# Antibody Fv variants against a bacterial DUF3791 domain-containing protein

Target, a bacterial DUF3791 domain-containing protein: MSVLSFKTFCIENYAEHCDKNSCDVYELFASSGLLKHLQDDYGDLHGMGKEFLMDYFDKWLSGGAK

Starting Fv, numbered sequentially along each chain: VH: EVQLVQSGAEVKKPGESLKISCKGSGYTFTSYVIGWVRQMPGKGLEWMGIIFQAGDYARYSPSFQGQVTISADKSISTAYLQWSSLKASDTAMYYCARIPLLITPKDTTIYWGQGTLVTVSS VL: QSVLTQPPSVSGAPGQRVTISCTGSSSNIGGGFSVHWYQQLPGTAPKLLIYGNNNRPSGVPDRFSGSKSGTSASLAITGLQSEDEADYYCQSFDSSLTAYVFGGGTKLTVL

Co-folded model of the target and the binder:
């Protein structure tokens, strides 16, 4: 799976996960640093399961590091 | 209610440093993106950059990369825009704006600060 | 030059309808990114007028409406009133720049 395909997978599945369209999710991922993170840490992330990734993104976007 | 209160007007000389602030209240500061917008006299609005997670991630529009520093202090719910060396061309109105991160029908509103006028002249 | 292109000015008489165009490209409006509109009265901060192409925030009259088609968006104002005299900006997201972008602004004059 390419980095581009992985980004597309994450965006499309997160759009379904939160009932948003893919362009809104792309903007959200870009503005929050997730898009860069998916690019930079592809090696560690692309092997994770879908459920793990969706929860991971929810945490990232909620300001989750306490 | 959501409020963004910016620091007061500044009159500076070329070469001086400056840091202006945008204090947010009425919401969870770390859950939103704060953007900075420049408006030069008689000109339009320009996005300068954004900051997320109160300083964890900042991203600059290409023409502003390396020209300013965007930062935040989450302990006081405040974002900053900073110059190390002002130029006369930095004379402008500067706005902060709160951008919703998770878009819902009830949380799609962008809130604006009142603006900070920066005048740079000898 | 602005990434999004707006006419520099438009005018209309009270009660008339005007439109303000916002022309982008495939990397922004044409890529499916939403268009937002802001009203800026003289000496004030911008105010959100339309979000998500065609939605009005609470408190914005229904004589303001937005639309989007292809690489362009349009703001329509019907029943023009003197208080509508302001600058109007469109805004979107550009995937090539990975950044928010504004239109150049349009000054509306009510005659």

Every structure and binding outcome described here was predicted by computation, not measured.

## 1. Heavy L102I

Flag on heavy L102I: possibly no effect on predicted affinity. In CDR-H3, the leucine had rested against target L28, and isoleucine, similarly sized and nonpolar, did the same. Elsewhere, heavy Q53 lost its hydrogen bond to the target W60 backbone at no apparent net cost. The starting design remained the reference, meaning the best design so far, on which the next step was built.

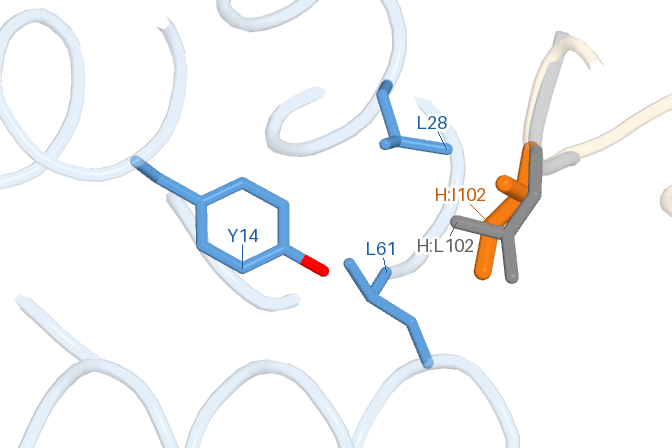
Heavy L102I near target Y14, L28 and L61, with the old side chain in gray, the new one in orange and target residues in blue. Dashes in these pictures mark polar contacts in a single prediction; the text follows the consensus of the predictions, so the two can differ.

## 2. Light Y100K

After light Y100K, the binder was predicted to bind more tightly. The CDR-L3 tyrosine had lain against target E27 and hydrogen-bonded to target E27 and S31. Lysine formed a salt bridge with E27 instead, suggesting that this glutamate preferred a positive partner. Light S34 also gained a hydrogen bond to target D24, while light F93 lost touch with target A30 and light S95 with target Y26. This variant became the reference.

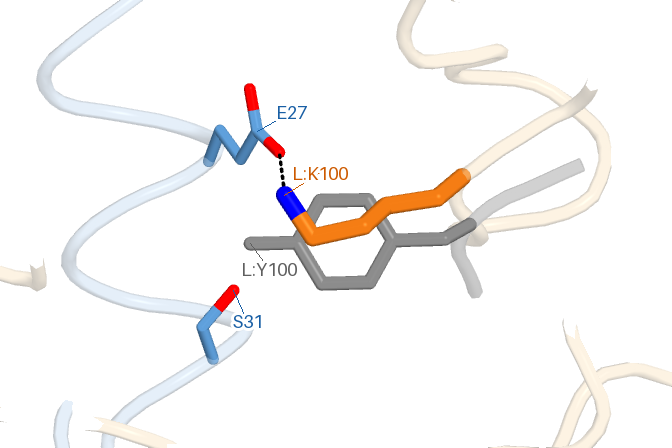
Light Y100K with target E27 and S31.

## 3. Heavy V33F

Once heavy V33F was introduced, the modelled interaction with the target strengthened. Valine at this CDR-H1 position had made no consistent contact, whereas phenylalanine reached target L28, S31 and S32. The larger ring probably filled space against the helix that valine had left open. Heavy L102 also picked up a contact with target K20, and the mutation was carried into the new reference.

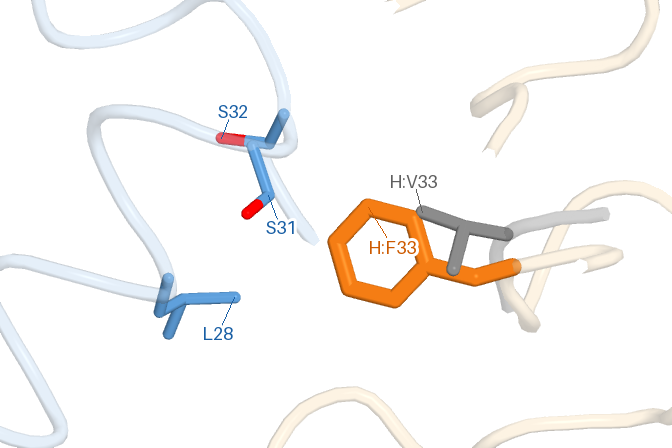
Heavy V33F beside target L28, S31 and S32.

## 4. Heavy I50E, F52M, Y57N and L102R

Flag on heavy I50E, F52M, Y57N and L102R: a large predicted affinity loss. The Fv docked differently. In CDR-H2, heavy position 50 let go of target S31, and position 57 of target S31, S32 and G33. Heavy position 52 moved from target S32, W60 and L61 to target M48 and F52, while heavy R102 met target H37 and W60 in place of K20 and L28.

Making this nonpolar surface more polar may have undermined the original fit, but no single mutation could be blamed. None was kept.

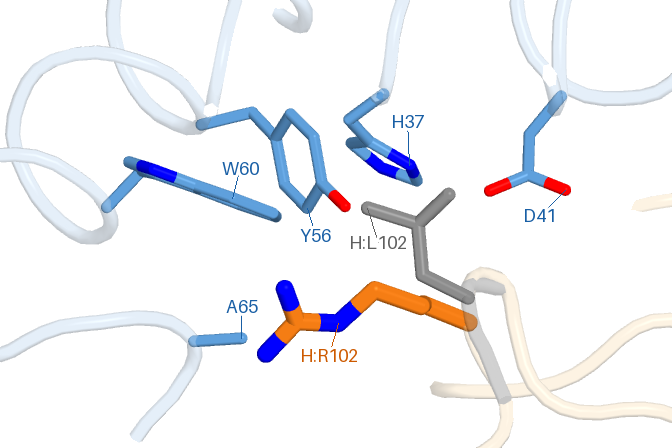
Heavy L102R with target H37, D41, Y56, W60 and A65, the old binder overlaid on the new pose.

## 5. Light F93N

After light F93N, the binder was expected to bind far more loosely. The CDR-L3 phenylalanine had leaned on target Y26 and E27. The variant could not be placed reliably on the target, so its contacts were unknown. A small polar amide was probably a poor substitute for a broad ring next to the target tyrosine. The reference stood.

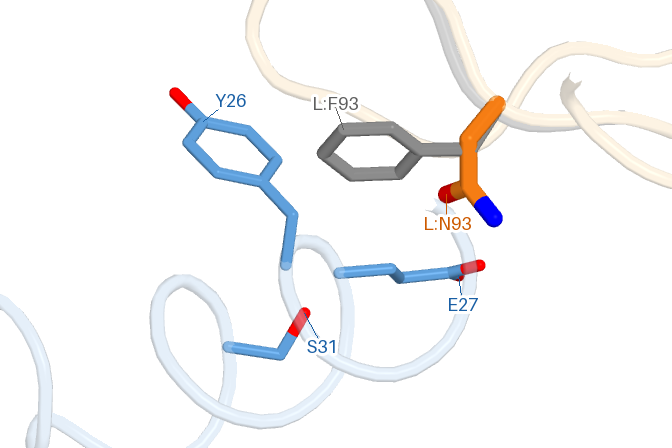
Light F93N overlaid on the earlier pose, with target Y26, E27 and S31.

## 6. Heavy L102D

Once heavy L102D was introduced, the predicted interaction weakened sharply. Leucine had touched target K20 and L28, and the aspartate variant gave no dependable binding geometry. Since isoleucine had been tolerated in step 1, the site seemed to need a nonpolar side chain. A carboxylate would cover target L28 poorly and might be repelled by target D24. The mutation was dropped.

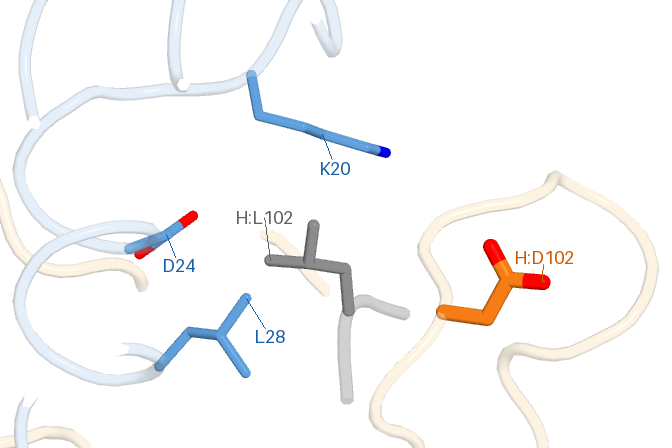
Heavy L102D overlaid on the earlier pose, with target K20, D24 and L28.

## 7. Heavy Q53P, Y57F, A58P and I99R

Flag on heavy Q53P, Y57F, A58P and I99R: a steep fall in computed affinity. In the reference, heavy Q53 hydrogen-bonded to the target G64 backbone and heavy Y57 covered target S31, S32 and G33. Heavy A58 in CDR-H2 and I99 in CDR-H3 had no lasting target contact.

The variant's placement was uncertain. The prolines may have distorted CDR-H2, or arginine may have disturbed the base of CDR-H3, but this step could not separate those effects. The reference was unchanged.

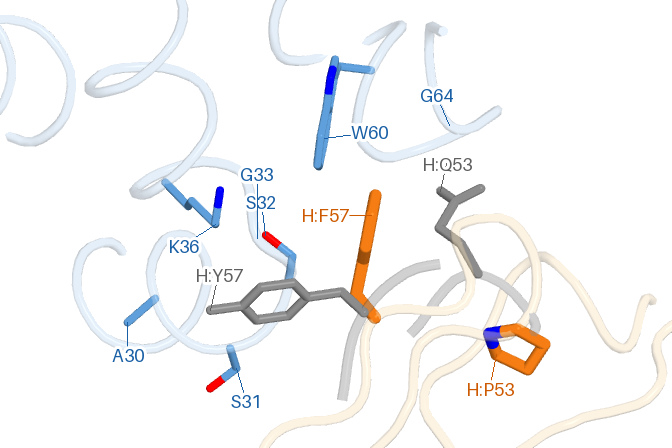
Heavy Y57F and Q53P overlaid on the earlier pose, with target residues including S31, S32, G33 and G64.

## 8. Heavy F33N

After heavy F33N, the binder was predicted to hold the target much more loosely. The ring's contacts with target L28, S31 and S32 were gone, and the Fv settled in another orientation, with asparagine hydrogen-bonded to the target D44 backbone. Together with step 3, this suggested that a large nonpolar side chain here helped anchor the Fv on the helix. The reference kept heavy F33.

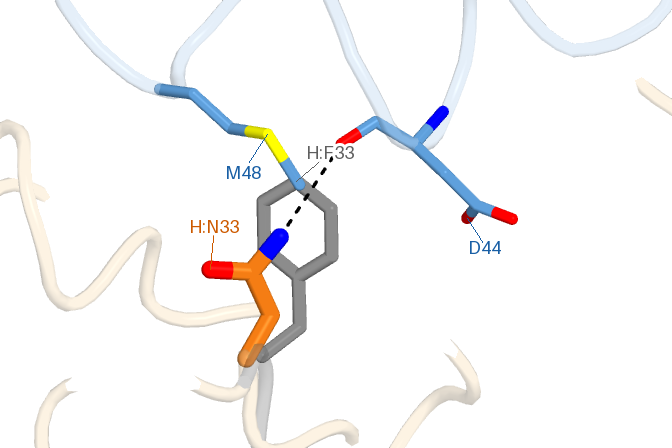
Heavy F33N with target D44 and M48, the old binder overlaid on the new pose.

## 9. Light F93L

Once light F93L was introduced, the computed interaction became far weaker. Phenylalanine had sat against target Y26 and E27, but no trustworthy arrangement emerged for the leucine variant. Because leucine and asparagine both fared badly, nonpolar character alone seemed insufficient, and the size or flatness of the ring probably mattered. Light F93 was retained.

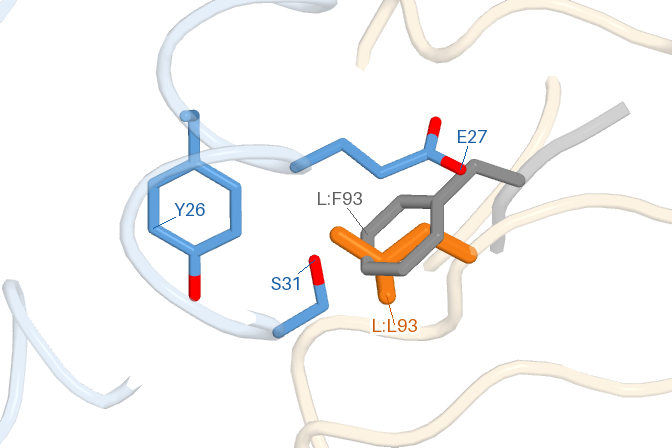
Light F93L with target Y26, E27 and S31.

## 10. Heavy F33L, Q53A and Y57F with light K100Y

Flag on heavy F33L, Q53A and Y57F with light K100Y: a large expected affinity loss. Heavy L33 kept target S31 but no longer reached L28 or S32, and heavy A53 gave up the hydrogen bond to target G64. Light Y100 traded the salt bridge for packing on target E27 and hydrogen bonds to E27 and S31.

Heavy F57 kept the tyrosine's contacts and added target K36, and heavy A54 met target G63. Steps 2 and 3 suggested that losing light K100 and heavy F33 contributed, though their shares were unresolved. The set was discarded.

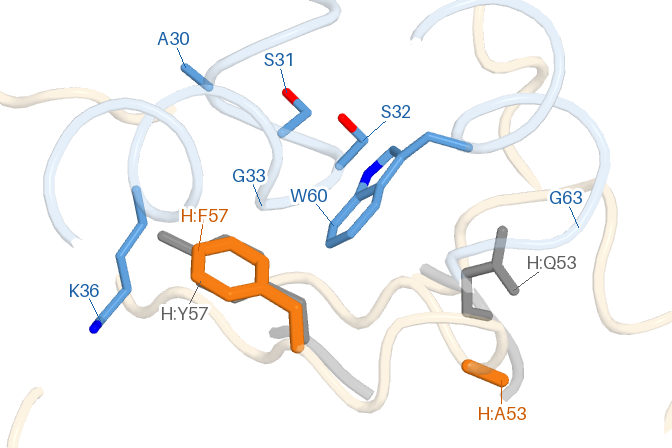
Heavy Y57F and Q53A with target residues including S31, S32, G33, K36 and G63.

## 11. Heavy F33L, F52Y and Q53A with light K100Y

After heavy F33L, F52Y and Q53A with light K100Y, the modelled binder bound more loosely. The Fv shifted on the target. Heavy L33 again reached only target S31, and heavy A53 had no stable partner. Light Y100 touched and hydrogen-bonded to target E27 without a salt bridge, and light S34 lost its bond to target D24.

Heavy Y52 stayed against target S32 and hydrogen-bonded to the backbone of target W60, L61 and G63. Heavy A54, Y57 and L101 gained contacts with target G63, K36 and S32, respectively. The new hydrogen bonds may have softened the loss relative to step 10, but the variants also differed at heavy position 57. The reference stayed in place.

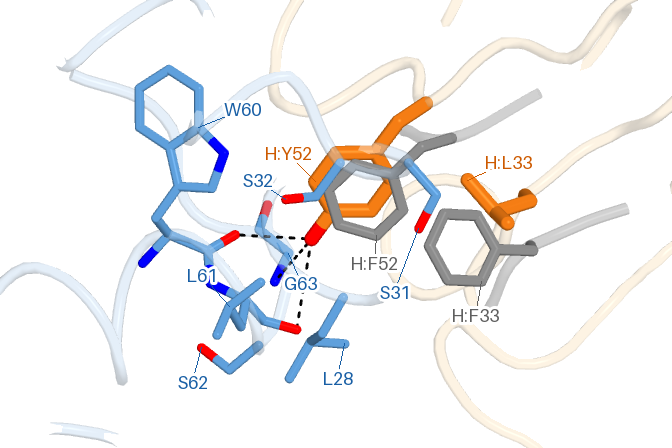
Heavy F52Y and F33L with target L28, S31, S32 and W60 through G63.

## 12. Heavy G55Q

Once heavy G55Q was introduced, the predicted interaction grew stronger. Glycine at this CDR-H2 position had not engaged the target consistently. Glutamine lay against target W60 and hydrogen-bonded to the backbone of target W60 and A65. Its length and terminal amide apparently suited the exposed main chain near the target's C-terminus. This variant became the reference.

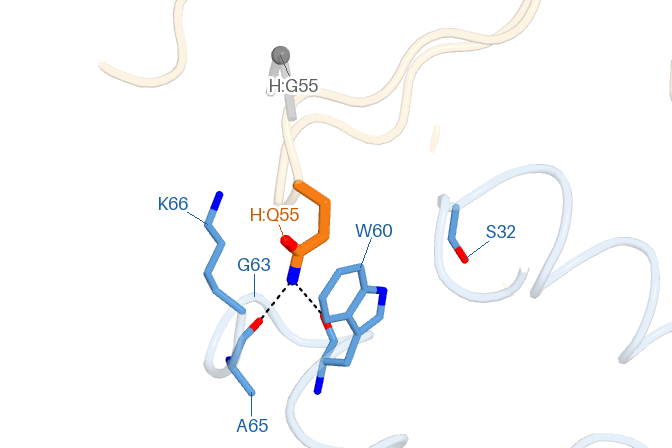
Heavy G55Q with target S32, W60, G63, A65 and K66, the old binder overlaid on the new pose.

## 13. Heavy F52S

Flag on heavy F52S: a predicted affinity loss. Phenylalanine had pressed against target S32 and L61, while serine only grazed target S31 and S32. Heavy Q55 gained a hydrogen bond to the target L61 backbone, but this apparently did not compensate for losing a ring that spanned separate stretches of the target. The mutation was not kept.

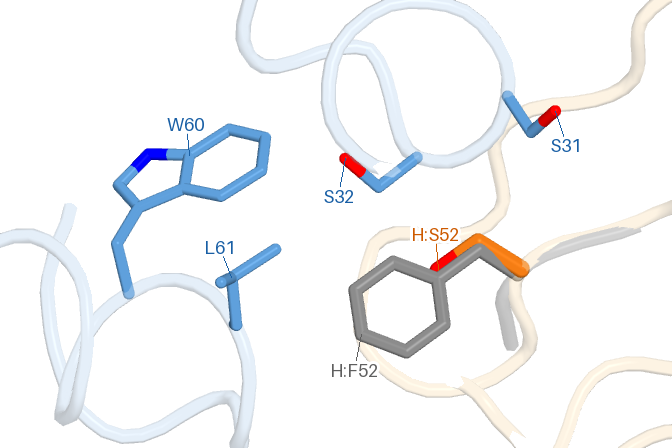
Heavy F52S beside target S31, S32, W60 and L61.

## 14. Heavy Y57L

After heavy Y57L, the binder was expected to bind less tightly. Tyrosine had lain across target S31, S32 and G33, where a helix ends, and leucine merely brushed S32 and G33. Such small residues probably present a shallow surface that a flat ring covers better than a shorter, branched chain. The reference kept its tyrosine.

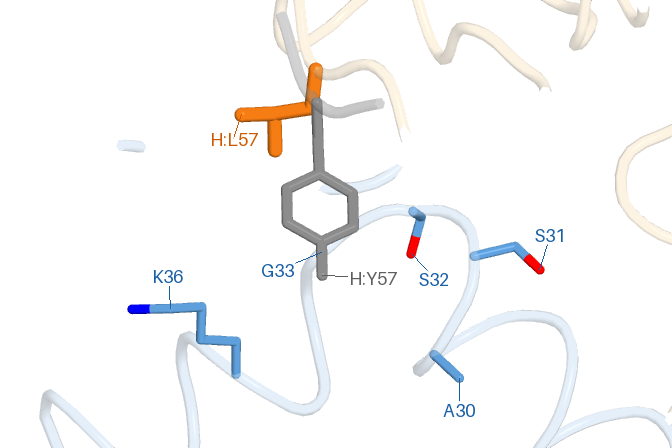
Heavy Y57L with target A30 through G33 and K36.

## 15. Heavy Q55L

Once heavy Q55L was introduced, the modelled interaction weakened greatly. Leucine still rested on target W60, but the hydrogen bonds to the backbone of target W60 and A65 disappeared. Glutamine's value therefore seemed to lie more in its amide than in its bulk, and leucine may have covered polar backbone groups without offering them a partner. Heavy Q55 stayed.

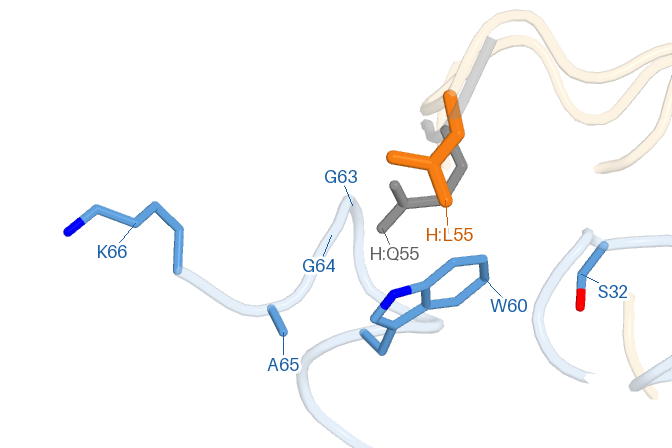
Heavy Q55L with target S32, W60 and G63 through K66.

## 16. Heavy Q53A, I103F and I110V with light F33M

Flag on heavy Q53A, I103F and I110V with light F33M: a predicted affinity gain. Heavy positions 53 in CDR-H2 and 110 in CDR-H3 had no persistent target contact in either the reference or the variant. Heavy F103 in CDR-H3 kept the hydrogen bond from its own backbone to target K20. Light M33 in CDR-L1 met target C23 and Y26, as phenylalanine had.

Light S95 regained contact with target Y26, but the contacts did not clearly explain the gain, and no single mutation could be credited. All four entered the reference.

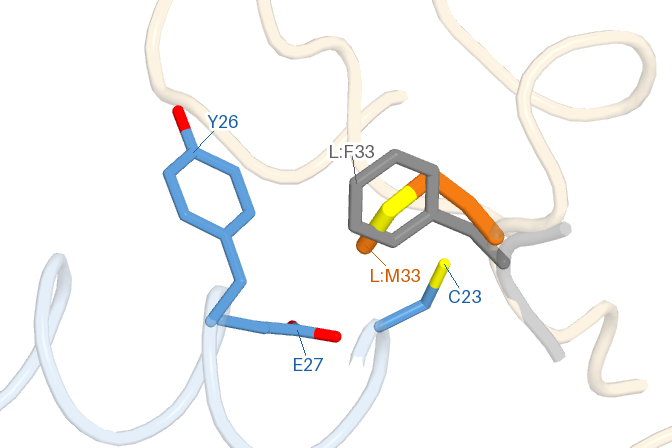
Light F33M beside target C23, Y26 and E27.

## 17. Heavy Q55D

After heavy Q55D, the binder was predicted to bind far more loosely. Aspartate still touched target W60 but lost the hydrogen bonds to the backbone of target W60 and A65. It is shorter than glutamine and its carboxylate cannot donate a hydrogen bond, which probably made it a poor partner for backbone carbonyls. A new contact between heavy R59 and target S31 did not offset the loss, and the reference stood.

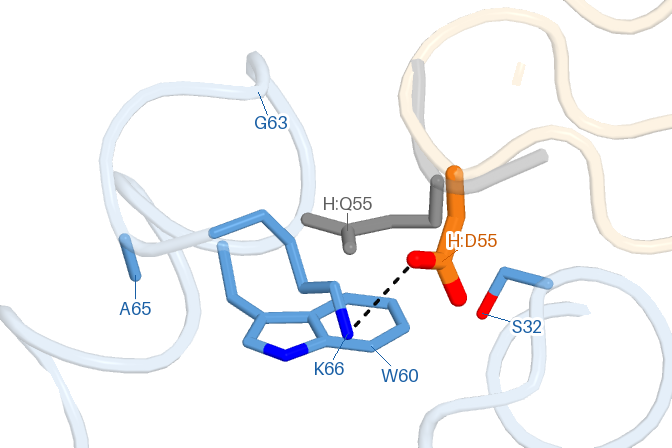
Heavy Q55D with target S32, W60, G63, A65 and K66.

## What the predictions favor

The best design came from step 16 and was predicted to bind far better than the start. It carried heavy V33F, Q53A, G55Q, I103F and I110V, with light F33M and Y100K.

Final sequences: VH: EVQLVQSGAEVKKPGESLKISCKGSGYTFTSYFIGWVRQMPGKGLEWMGIIFAAQDYARYSPSFQGQVTISADKSISTAYLQWSSLKASDTAMYYCARIPLLFTPKDTTVYWGQGTLVTVSS VL: QSVLTQPPSVSGAPGQRVTISCTGSSSNIGGGMSVHWYQQLPGTAPKLLIYGNNNRPSGVPDRFSGSKSGTSASLAITGLQSEDEADYYCQSFDSSLTAKVFGGGTKLTVL

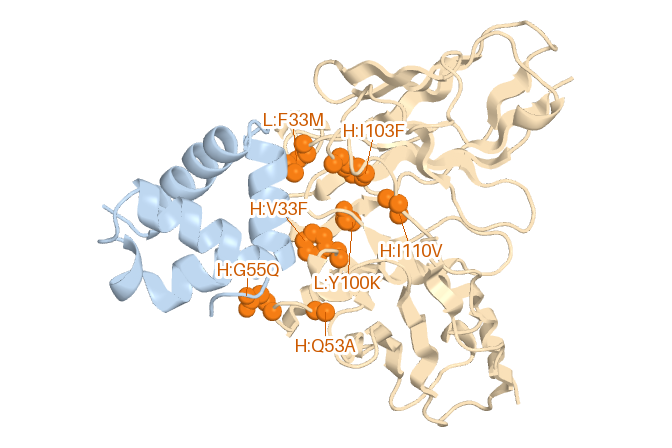
The whole final complex, with the target in pale blue, the binder in pale orange and side chains that differ from the start as orange spheres.

The predictions favored aromatic rings along the target helix from C23 to S32. These were light F93 at target Y26 and E27, heavy F33 at target L28, S31 and S32, heavy F52 between target S32 and L61, and heavy Y57 at the helix end. At heavy position 102, either leucine or isoleucine suited target L28. The favored polar partners were a lysine at light position 100, pairing with target E27, and a glutamine at heavy position 55, reaching the backbone of target W60 and A65.

The predictions argued against replacing those four rings with smaller side chains, placing an acid at heavy position 102, or exchanging the amide at heavy position 55 for a nonpolar or short acidic group. Prolines in CDR-H2 and added charges at heavy positions 50 and 99 appeared only in combinations that fared badly, as did arginine at heavy position 102, so their individual costs remained unknown.